A phenylalanine sits in the loop at the very start of the target, a HIRAN domain-containing protein from Microbacteriaceae. The starting binder, a 76-residue miniprotein, packs around that ring and lays its β-sheet against the neighbouring surface. Every structure and outcome here is a model's prediction, untested at the bench.

Target: MRNIFARQPASSDYPKTDSGSGQLKDYGYDLIPLKKGAVIQLAGSQPHSEVLAGLVSNDTVQAFVAGRTPEEERTDAPMPVRFFVDSRMTPVVGFVPRGLEPVVLEALVRLEKAGRSTRIPATVVSTKNGLRVNLLMGATR

Starting binder: GYDVNVFSYKDKKDGKNYNVVFVQKGDNAAVFYFDEDNKFVKAYLRIDDDPEGKEVDVDDSDIKDALKLLKKLGYI

This is the structural model for those sequences.
Amino acid sequence: MRNIFARQPASSDYPKTDSGSGQLKDYGYDLIPLKKGAVIQLAGSQPHSEVLAGLVSNDTVQAFVAGRTPEEERTDAPMPVRFFVDSRMTPVVGFVPRGLEPVVLEALVRLEKAGRSTRIPATVVSTKNGLRVNLLMGATR
Amino acid sequence: GYDVNVFSYKDKKDGKNYNVVFVQKGDNAAVFYFDEDNKFVKAYLRIDDDPEGKEVDVDDSDIKDALKLLKKLGYI
Repeated sequence: MRNIFARQPASSDYPKTDSGSGQLKDYGYDLIPLKKGAVIQLAGSQPHSEVLAGLVSNDTVQAFVAGRTPEEERTDAPMPVRFFVDSRMTPVVGFVPRGLEPVVLEALVRLEKAGRSTRIPATVVSTKNGLRVNLLMGATR
Repeated sequence: GYDVNVFSYKDKKDGKNYNVVFVQKGDNAAVFYFDEDNKFVKAYLRIDDDPEGKEVDVDDSDIKDALKLLKKLGYI
């Protein structure tokens, strides 16, 4: 199922989670949708459903994402994500989606420069395909 | 429908700004990079929640169909 966009009817293809209907060029170089809740849903969470099952709620959890070592940066290594819960680190709960690592790394740099914890608020959500993790990237601005 | 999230990103290596569009439907997703002139740069595809993904270029037929969809939806 590589082509997730093929043969979609035009009227049914509108994003349900994005209330901004303008063209991408209308957002300019400060391209942030009017909706402030920008989110990155992690990849690879399905094998970690037992860890996630205890954390489904409306409350946020703190996601820990380590910065890359020089070797990891050179090899474009996967970026695993864990939670910090009750003074303990969980096992891996997912990965930053491929292609979004630079976006997450820039957020970590901003947090560090501001003297803030390098943790990203996240929610565990129930989806049709199981439990997933949403990084609340808007909170890192 | 699709979930769409857009991010601004300044690449430290080349000093250029990119618009990064994260589009997903269920466990399938795509990440698109566009330059400041909204010209396609590269994309990544993810199938079935697989964390490995795959970088693709403009000649990939799935990317061409995805770009047509983004244009129809008003994102490009």

All swaps are in the binder. Each mutant is built on the reference, the best design so far, and is discarded unless it improves on it.

Once N17Y+A30V is in the sequence, predicted affinity is far lower. No reliable pose emerges. Binder Ala30 had rested on target Phe5, while Asn17 had no steady partner. Both swaps add bulk, and either could be responsible.

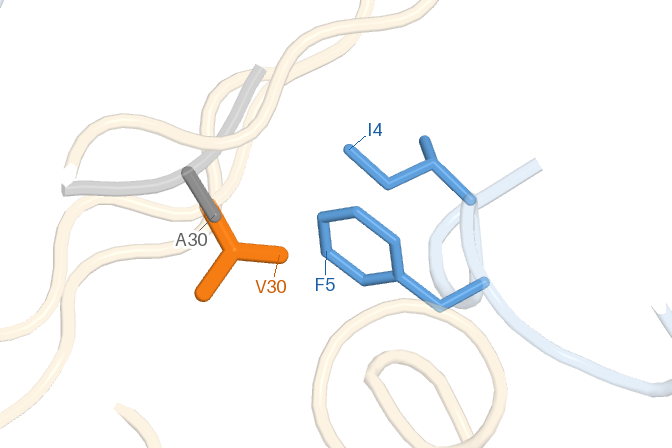
A30V laid onto the reference pose near Ile4 and Phe5, with the old side chain gray, the new one orange and target residues blue. These views use one predicted model apiece and draw its polar contacts as dashes; only those that persist from model to model count as bonds in the text.

Mutant N5M+V31Y+G74I is predicted to bind far more loosely than the reference. The model cannot place it confidently. Binder Asn5 had hydrogen-bonded to the backbone of target Val39, which a methionine side chain cannot mimic. Tyrosine may also be too large where binder Val31 met target Gly99 and Leu100.

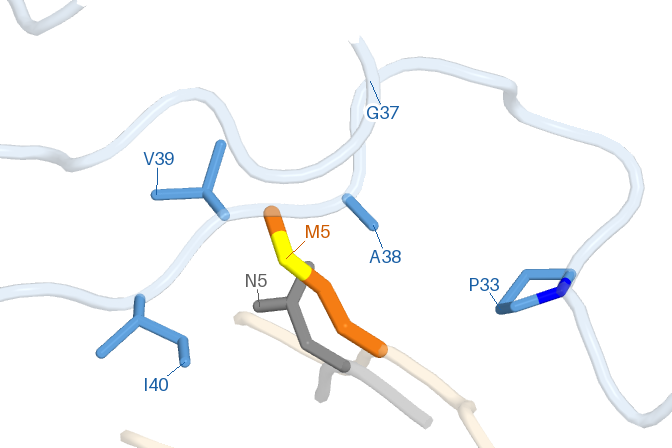
N5M laid onto the reference pose beside target Ala38, Val39 and Ile40.

For this binder, Y9F+N19R+Y33W is predicted to help binding. Binder Phe9 keeps target Pro102 and adds Val103, and Arg19 reaches target Tyr29. Binder Trp33 retains the hydrogen bond to target Gly99's backbone while extending onto Pro102. Fuller cover of this nonpolar patch plausibly helps, and all three swaps carry forward.

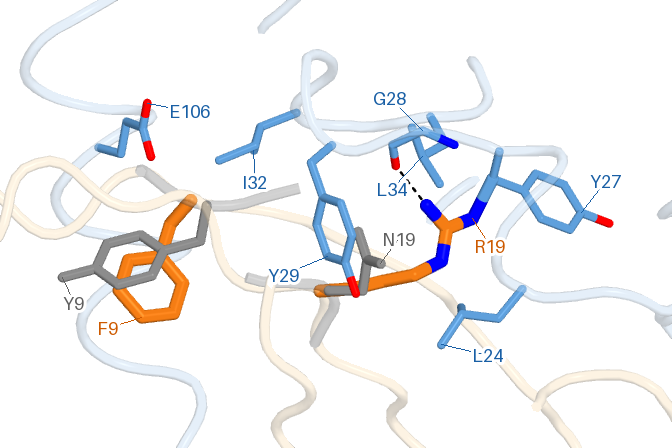
Y9F and N19R with target Leu24, Tyr29 and Glu106.

With G26E+A30V in place, modelled affinity is higher, giving a new reference. Binder Val30 offers target Phe5 more nonpolar surface than alanine did. Binder Glu26 only grazes target Lys128, though their charges are complementary. Valine is evidently acceptable here, which casts suspicion on N17Y in the first mutant.

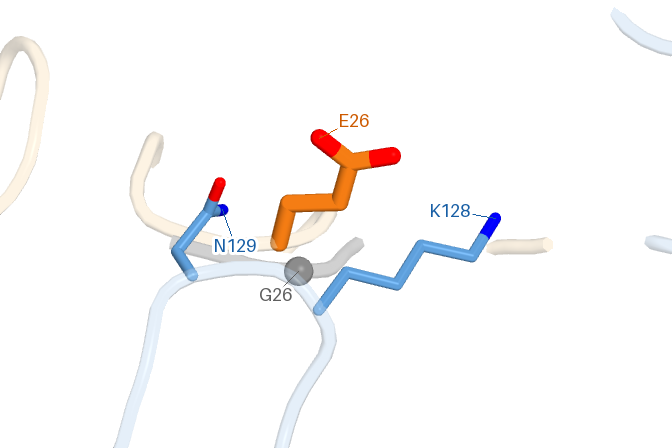
G26E near target Lys128 and Asn129.

Mutant F9M+D49Y+D65Y comes out far looser in the prediction. It has no dependable pose. Binder Asp49 had hydrogen-bonded to the target backbone from Gly44 to Gln46 and formed a salt bridge with Arg132, a network tyrosine is unlikely to reproduce. The binder also gives up Phe9's ring and the Asp65 that bonded to target Asn3.

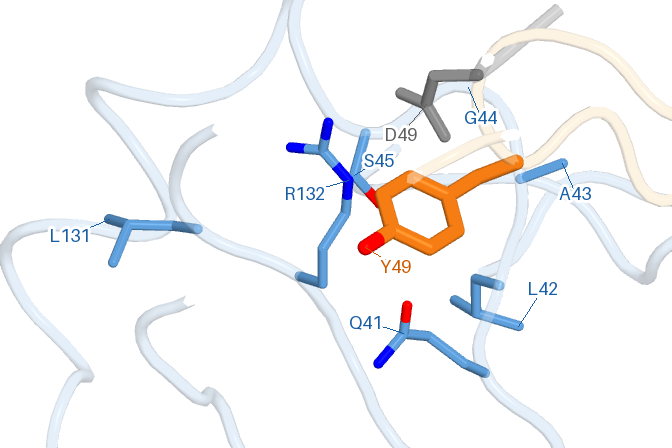
D49Y laid onto the reference pose by target Gly44, Ser45 and Arg132.

F9N+E26Q+N28I is expected to hinder binding severely. No convincing complex forms. Binder Phe9 had lain on target Pro102 and Glu106, and small, polar asparagine probably covers them poorly. Losing binder Glu26's charge, or disturbing Asn28 against target Ile4, may contribute.

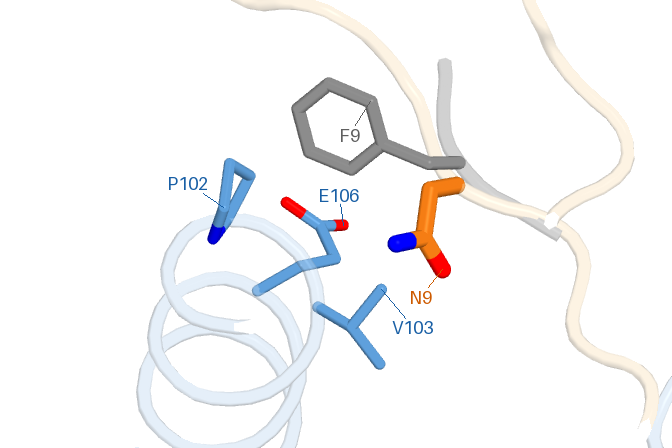
F9N laid onto the reference pose by target Pro102, Val103 and Glu106.

Once Y2E+Q24R+I76F is in, computed affinity is about the same, so the reference stays. The pose shifts, and binder Glu2 meets target Gln8, where tyrosine had held Phe5. Binder Arg24 preserves the hydrogen bond to target Gln41, while position 76 still has no steady contact.

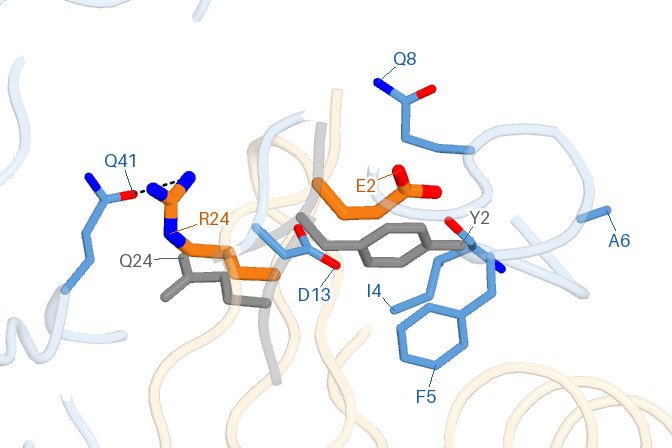
Y2E and Q24R with target Phe5, Gln8 and Gln41.

Mutant A29I+Y75H is predicted to be far looser than the reference. Binder Tyr75 had packed against target Leu24, but the smaller, more polar histidine finds no partner. The binder shifts, with its Ile29 just brushing target Gln41. These modest contact changes do not fully explain the drop.

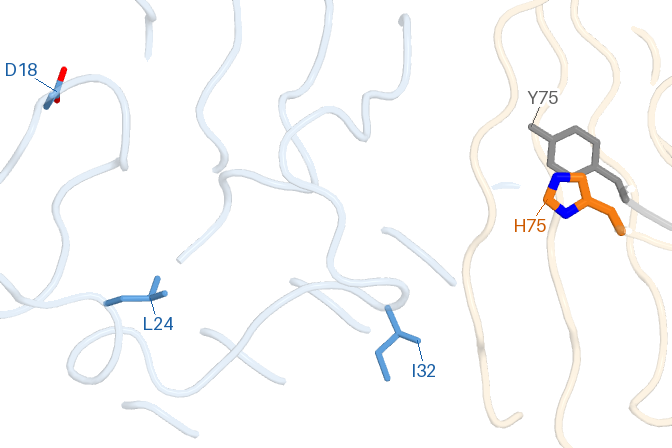
Y75H near target Asp18, Leu24 and Ile32.

For this binder, F9K+R19N+V30A greatly hinders predicted binding. The pose becomes uncertain. Two swaps merely restore starting residues, giving up binder Arg19 on target Leu24 and Val30 on Phe5. That makes the binder's new Lys9 the likeliest cause, since it puts a charge where a ring covered target Pro102.

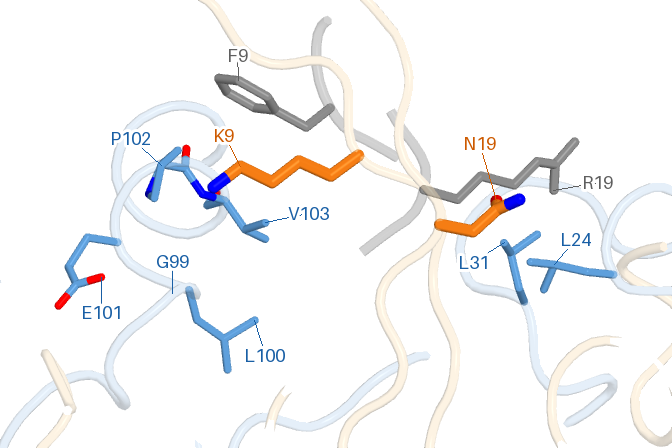
F9K and R19N laid onto the reference pose with target Leu24, Pro102 and Val103.

With E26D+A29E+D65N, expected affinity is far lower. No trustworthy pose results. Binder Asp65 had bonded to target Asn3, and asparagine removes its charge. Binder Glu29 adds a charge where alanine skimmed the nonpolar target Ile4, and Asp26 shortens a barely engaged side chain. The contacts single out no culprit.

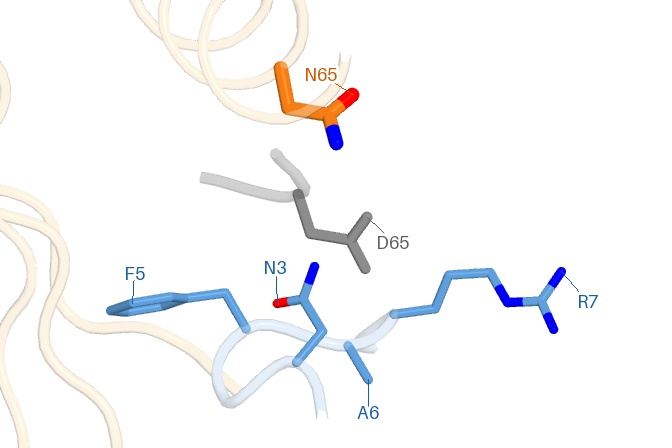
D65N laid onto the reference pose by target Asn3, Phe5 and Arg7.

Mutant F7Y+W33Y+L73Y is modelled as far looser than the reference. Binder Phe7 had nestled among target Ala38, Ile40, Val103 and Met137. Tyrosine loses Ala38 and Met137 and picks up Pro33, suggesting that its hydroxyl fits this greasy pocket badly. Binder Tyr33 also loses target Pro102, and Tyr73's new packing on target Tyr14 does not compensate.

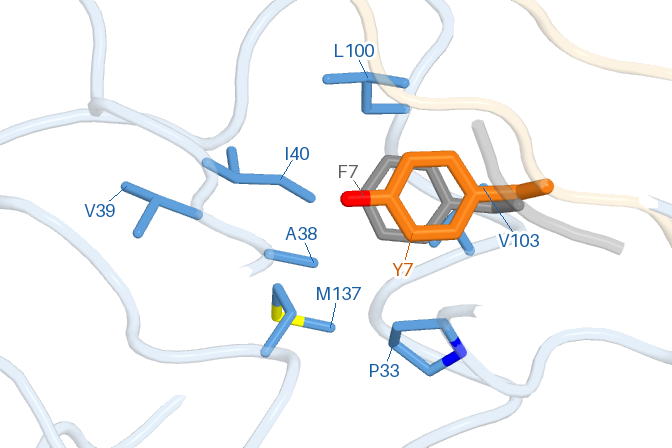
F7Y among target Pro33, Ala38, Ile40, Val103 and Met137.

V31I+R46Q+L69N is predicted to help binding, and becomes the reference. Binder Ile31 keeps target Gly99 and Leu100, perhaps filling the space better than valine. Binder Gln46 eases off target Ala43, while Asn69 and the unchanged Tyr2 both gain target Tyr14. No swap can be credited alone.

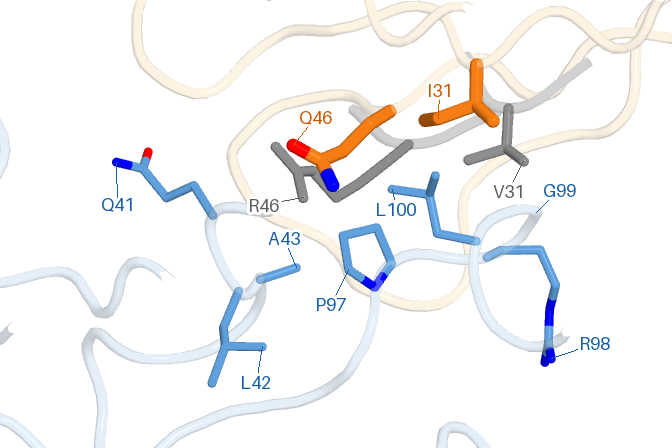
V31I and R46Q with target Ala43, Pro97, Gly99 and Leu100.

After I47Y+N69L, predicted affinity is essentially unchanged, and neither swap is kept. Binder Tyr47 gains a hydrogen bond to target Arg2's backbone and packs on Ile4, but Leu69 largely lets go of target Tyr14. Gains and losses may cancel.

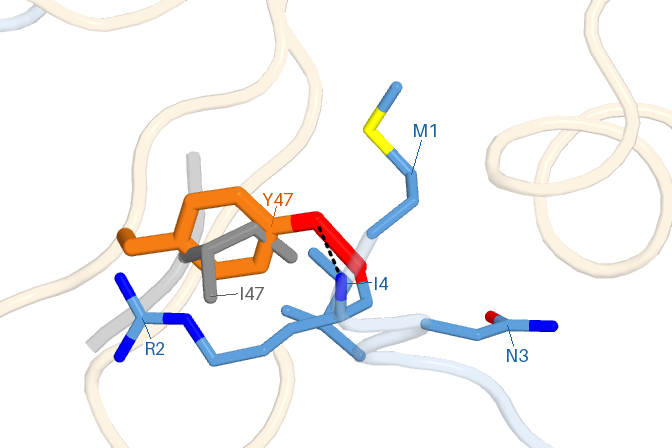
I47Y beside target Arg2, Asn3 and Ile4.

Mutant V6Q+F7N is computed to bind far more loosely. Binder Asn7 keeps only target Val103 from the pocket, and Gln6 loses valine's light touch on target Leu24. The pose shifts and binder Asn5 releases target Val39. Asparagine is probably too small and polar to anchor this strand.

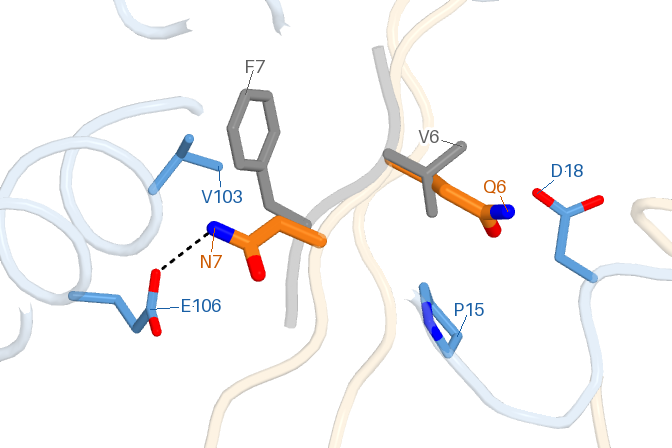
F7N and V6Q, with the old binder laid onto the new pose, near target Pro15, Asp18 and Val103.

For this binder, R19E+N28W+D49A is expected to hinder binding greatly. The binder moves, and none of the new side chains holds the target. Gone are binder Arg19's bond to target Leu24's backbone, Asn28's packing on target Ile4 and Asp49's polar network. This second failure without Asp49 suggests its carboxylate matters, although it is never swapped alone.

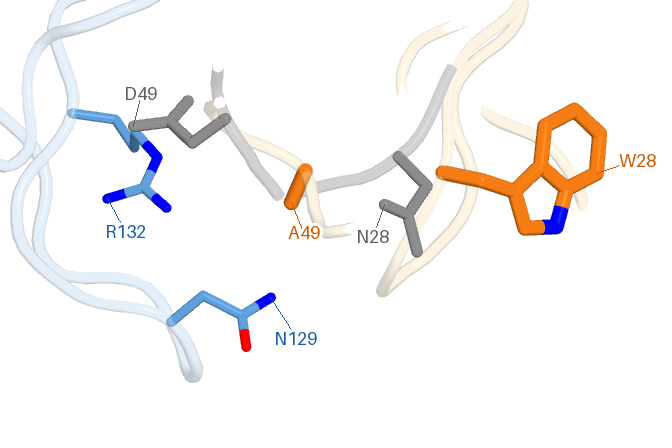
D49A and N28W, with the old binder laid onto the new pose, near target Asn129 and Arg132.

Once K25E+I47F+A66S is in the sequence, modelled affinity is about level, so the reference stands. Binder Glu25 forms a salt bridge with target Arg7, but Ser66 loses alanine's contact with target Phe5, and Phe47 finds no partner. An exposed salt bridge may be worth little, or the loss may offset it.

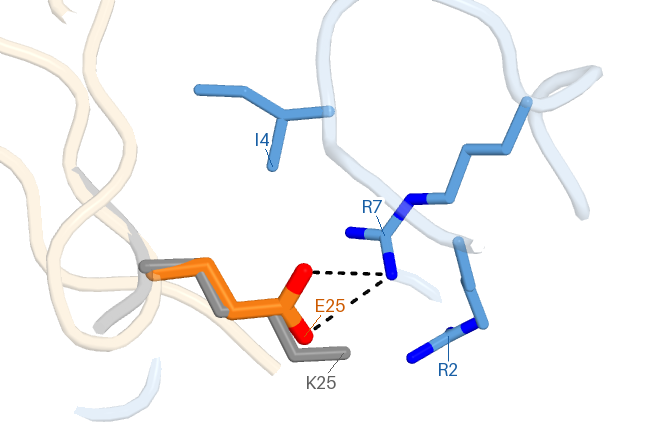
K25E with target Arg2, Ile4 and Arg7.

Mutant Y2F+F7I+D65V is predicted to be looser than the reference. Binder Ile7 holds target Ala38, Ile40 and Val103 but misses Leu100 and Met137, so it seems to fill the pocket only partly. In the shifted pose, binder Phe2 loses tyrosine's contacts from target Ile4 to Tyr14, and Val65 touches nothing steadily.

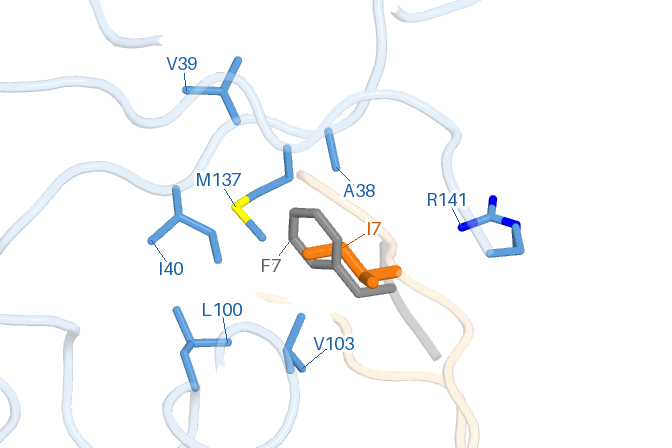
F7I among target Ala38, Ile40, Leu100, Val103 and Met137.

V20D+N38H+D50Q severely hinders binding in the model. No pose is reliable. Binder Val20 had packed on target Val103, and burying a carboxylate there would probably be costly. The other two positions had scarcely met the target.

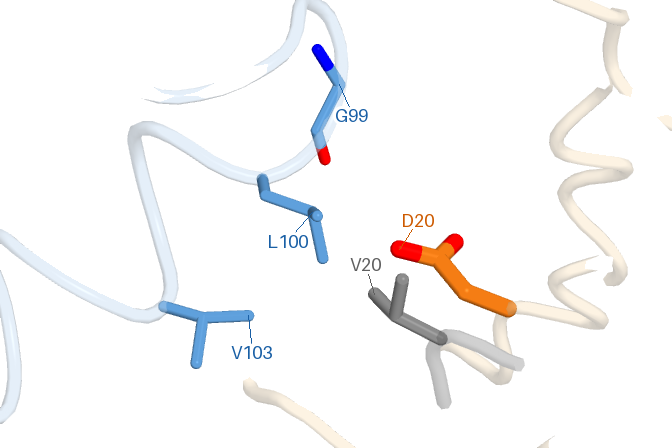
V20D laid onto the reference pose by target Gly99, Leu100 and Val103.

With F7N+F22T+E26A, predicted affinity is far lower. The binder is displaced, and all three positions lose contact. Binder Phe7 and Phe22 had shared target Ile40 and Leu100, so removing both rings probably dismantles the interface's nonpolar core. Binder Glu26's salt bridge, which the reference makes with target Lys128, goes too.

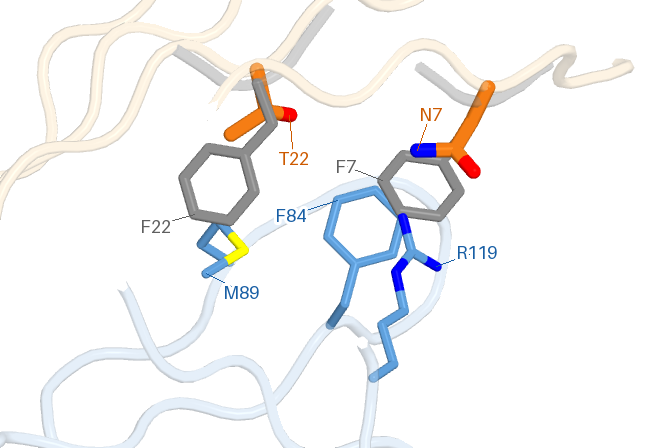
F7N and F22T, with the old binder laid onto the new pose, near target Phe84, Met89 and Arg119.

The best design carries Y9F+N19R+G26E+A30V+V31I+Y33W+R46Q+L69N. It has a confidently modelled interface and is predicted to bind far better than the start.

Final binder: GYDVNVFSFKDKKDGKNYRVVFVQKEDNAVIFWFDEDNKFVKAYLQIDDDPEGKEVDVDDSDIKDALKNLKKLGYI

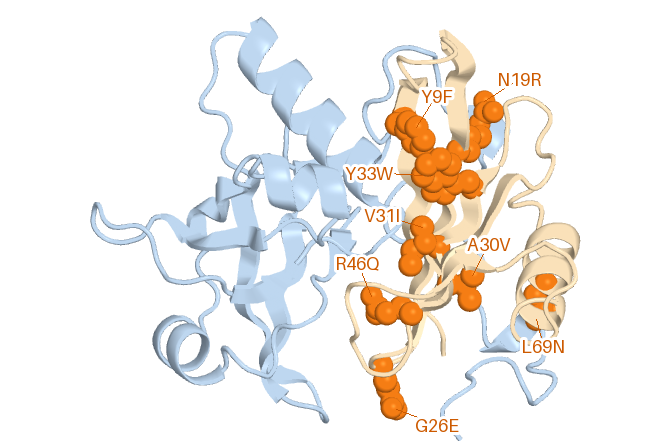
The final complex, with the target pale blue, the binder pale orange and side chains that differ from the start as orange spheres.

Because the swaps come in groups, each position's role is inferred. The predictions favor a nonpolar core: binder Phe7 in the pocket of target Ala38, Ile40, Leu100, Val103 and Met137, flanked by binder Val20, Phe22 and Ile31. They also favor rings at binder positions 9 and 33 over target Pro102, and a compact nonpolar residue at 30 against target Phe5.

Around that core, the favored designs keep binder Asn5 bonded to target Val39's backbone, Asp49 between the target's Gly44 loop and Arg132, and Tyr75 near target Asp18 and Leu24. Binder positions 2, 24 and 47 appear more forgiving, though new contacts at the rim need not raise predicted affinity. The models argue against polar or charged side chains in the core, losing the ring at 9 or the carboxylate at 49, and replacing Phe7, even with tyrosine.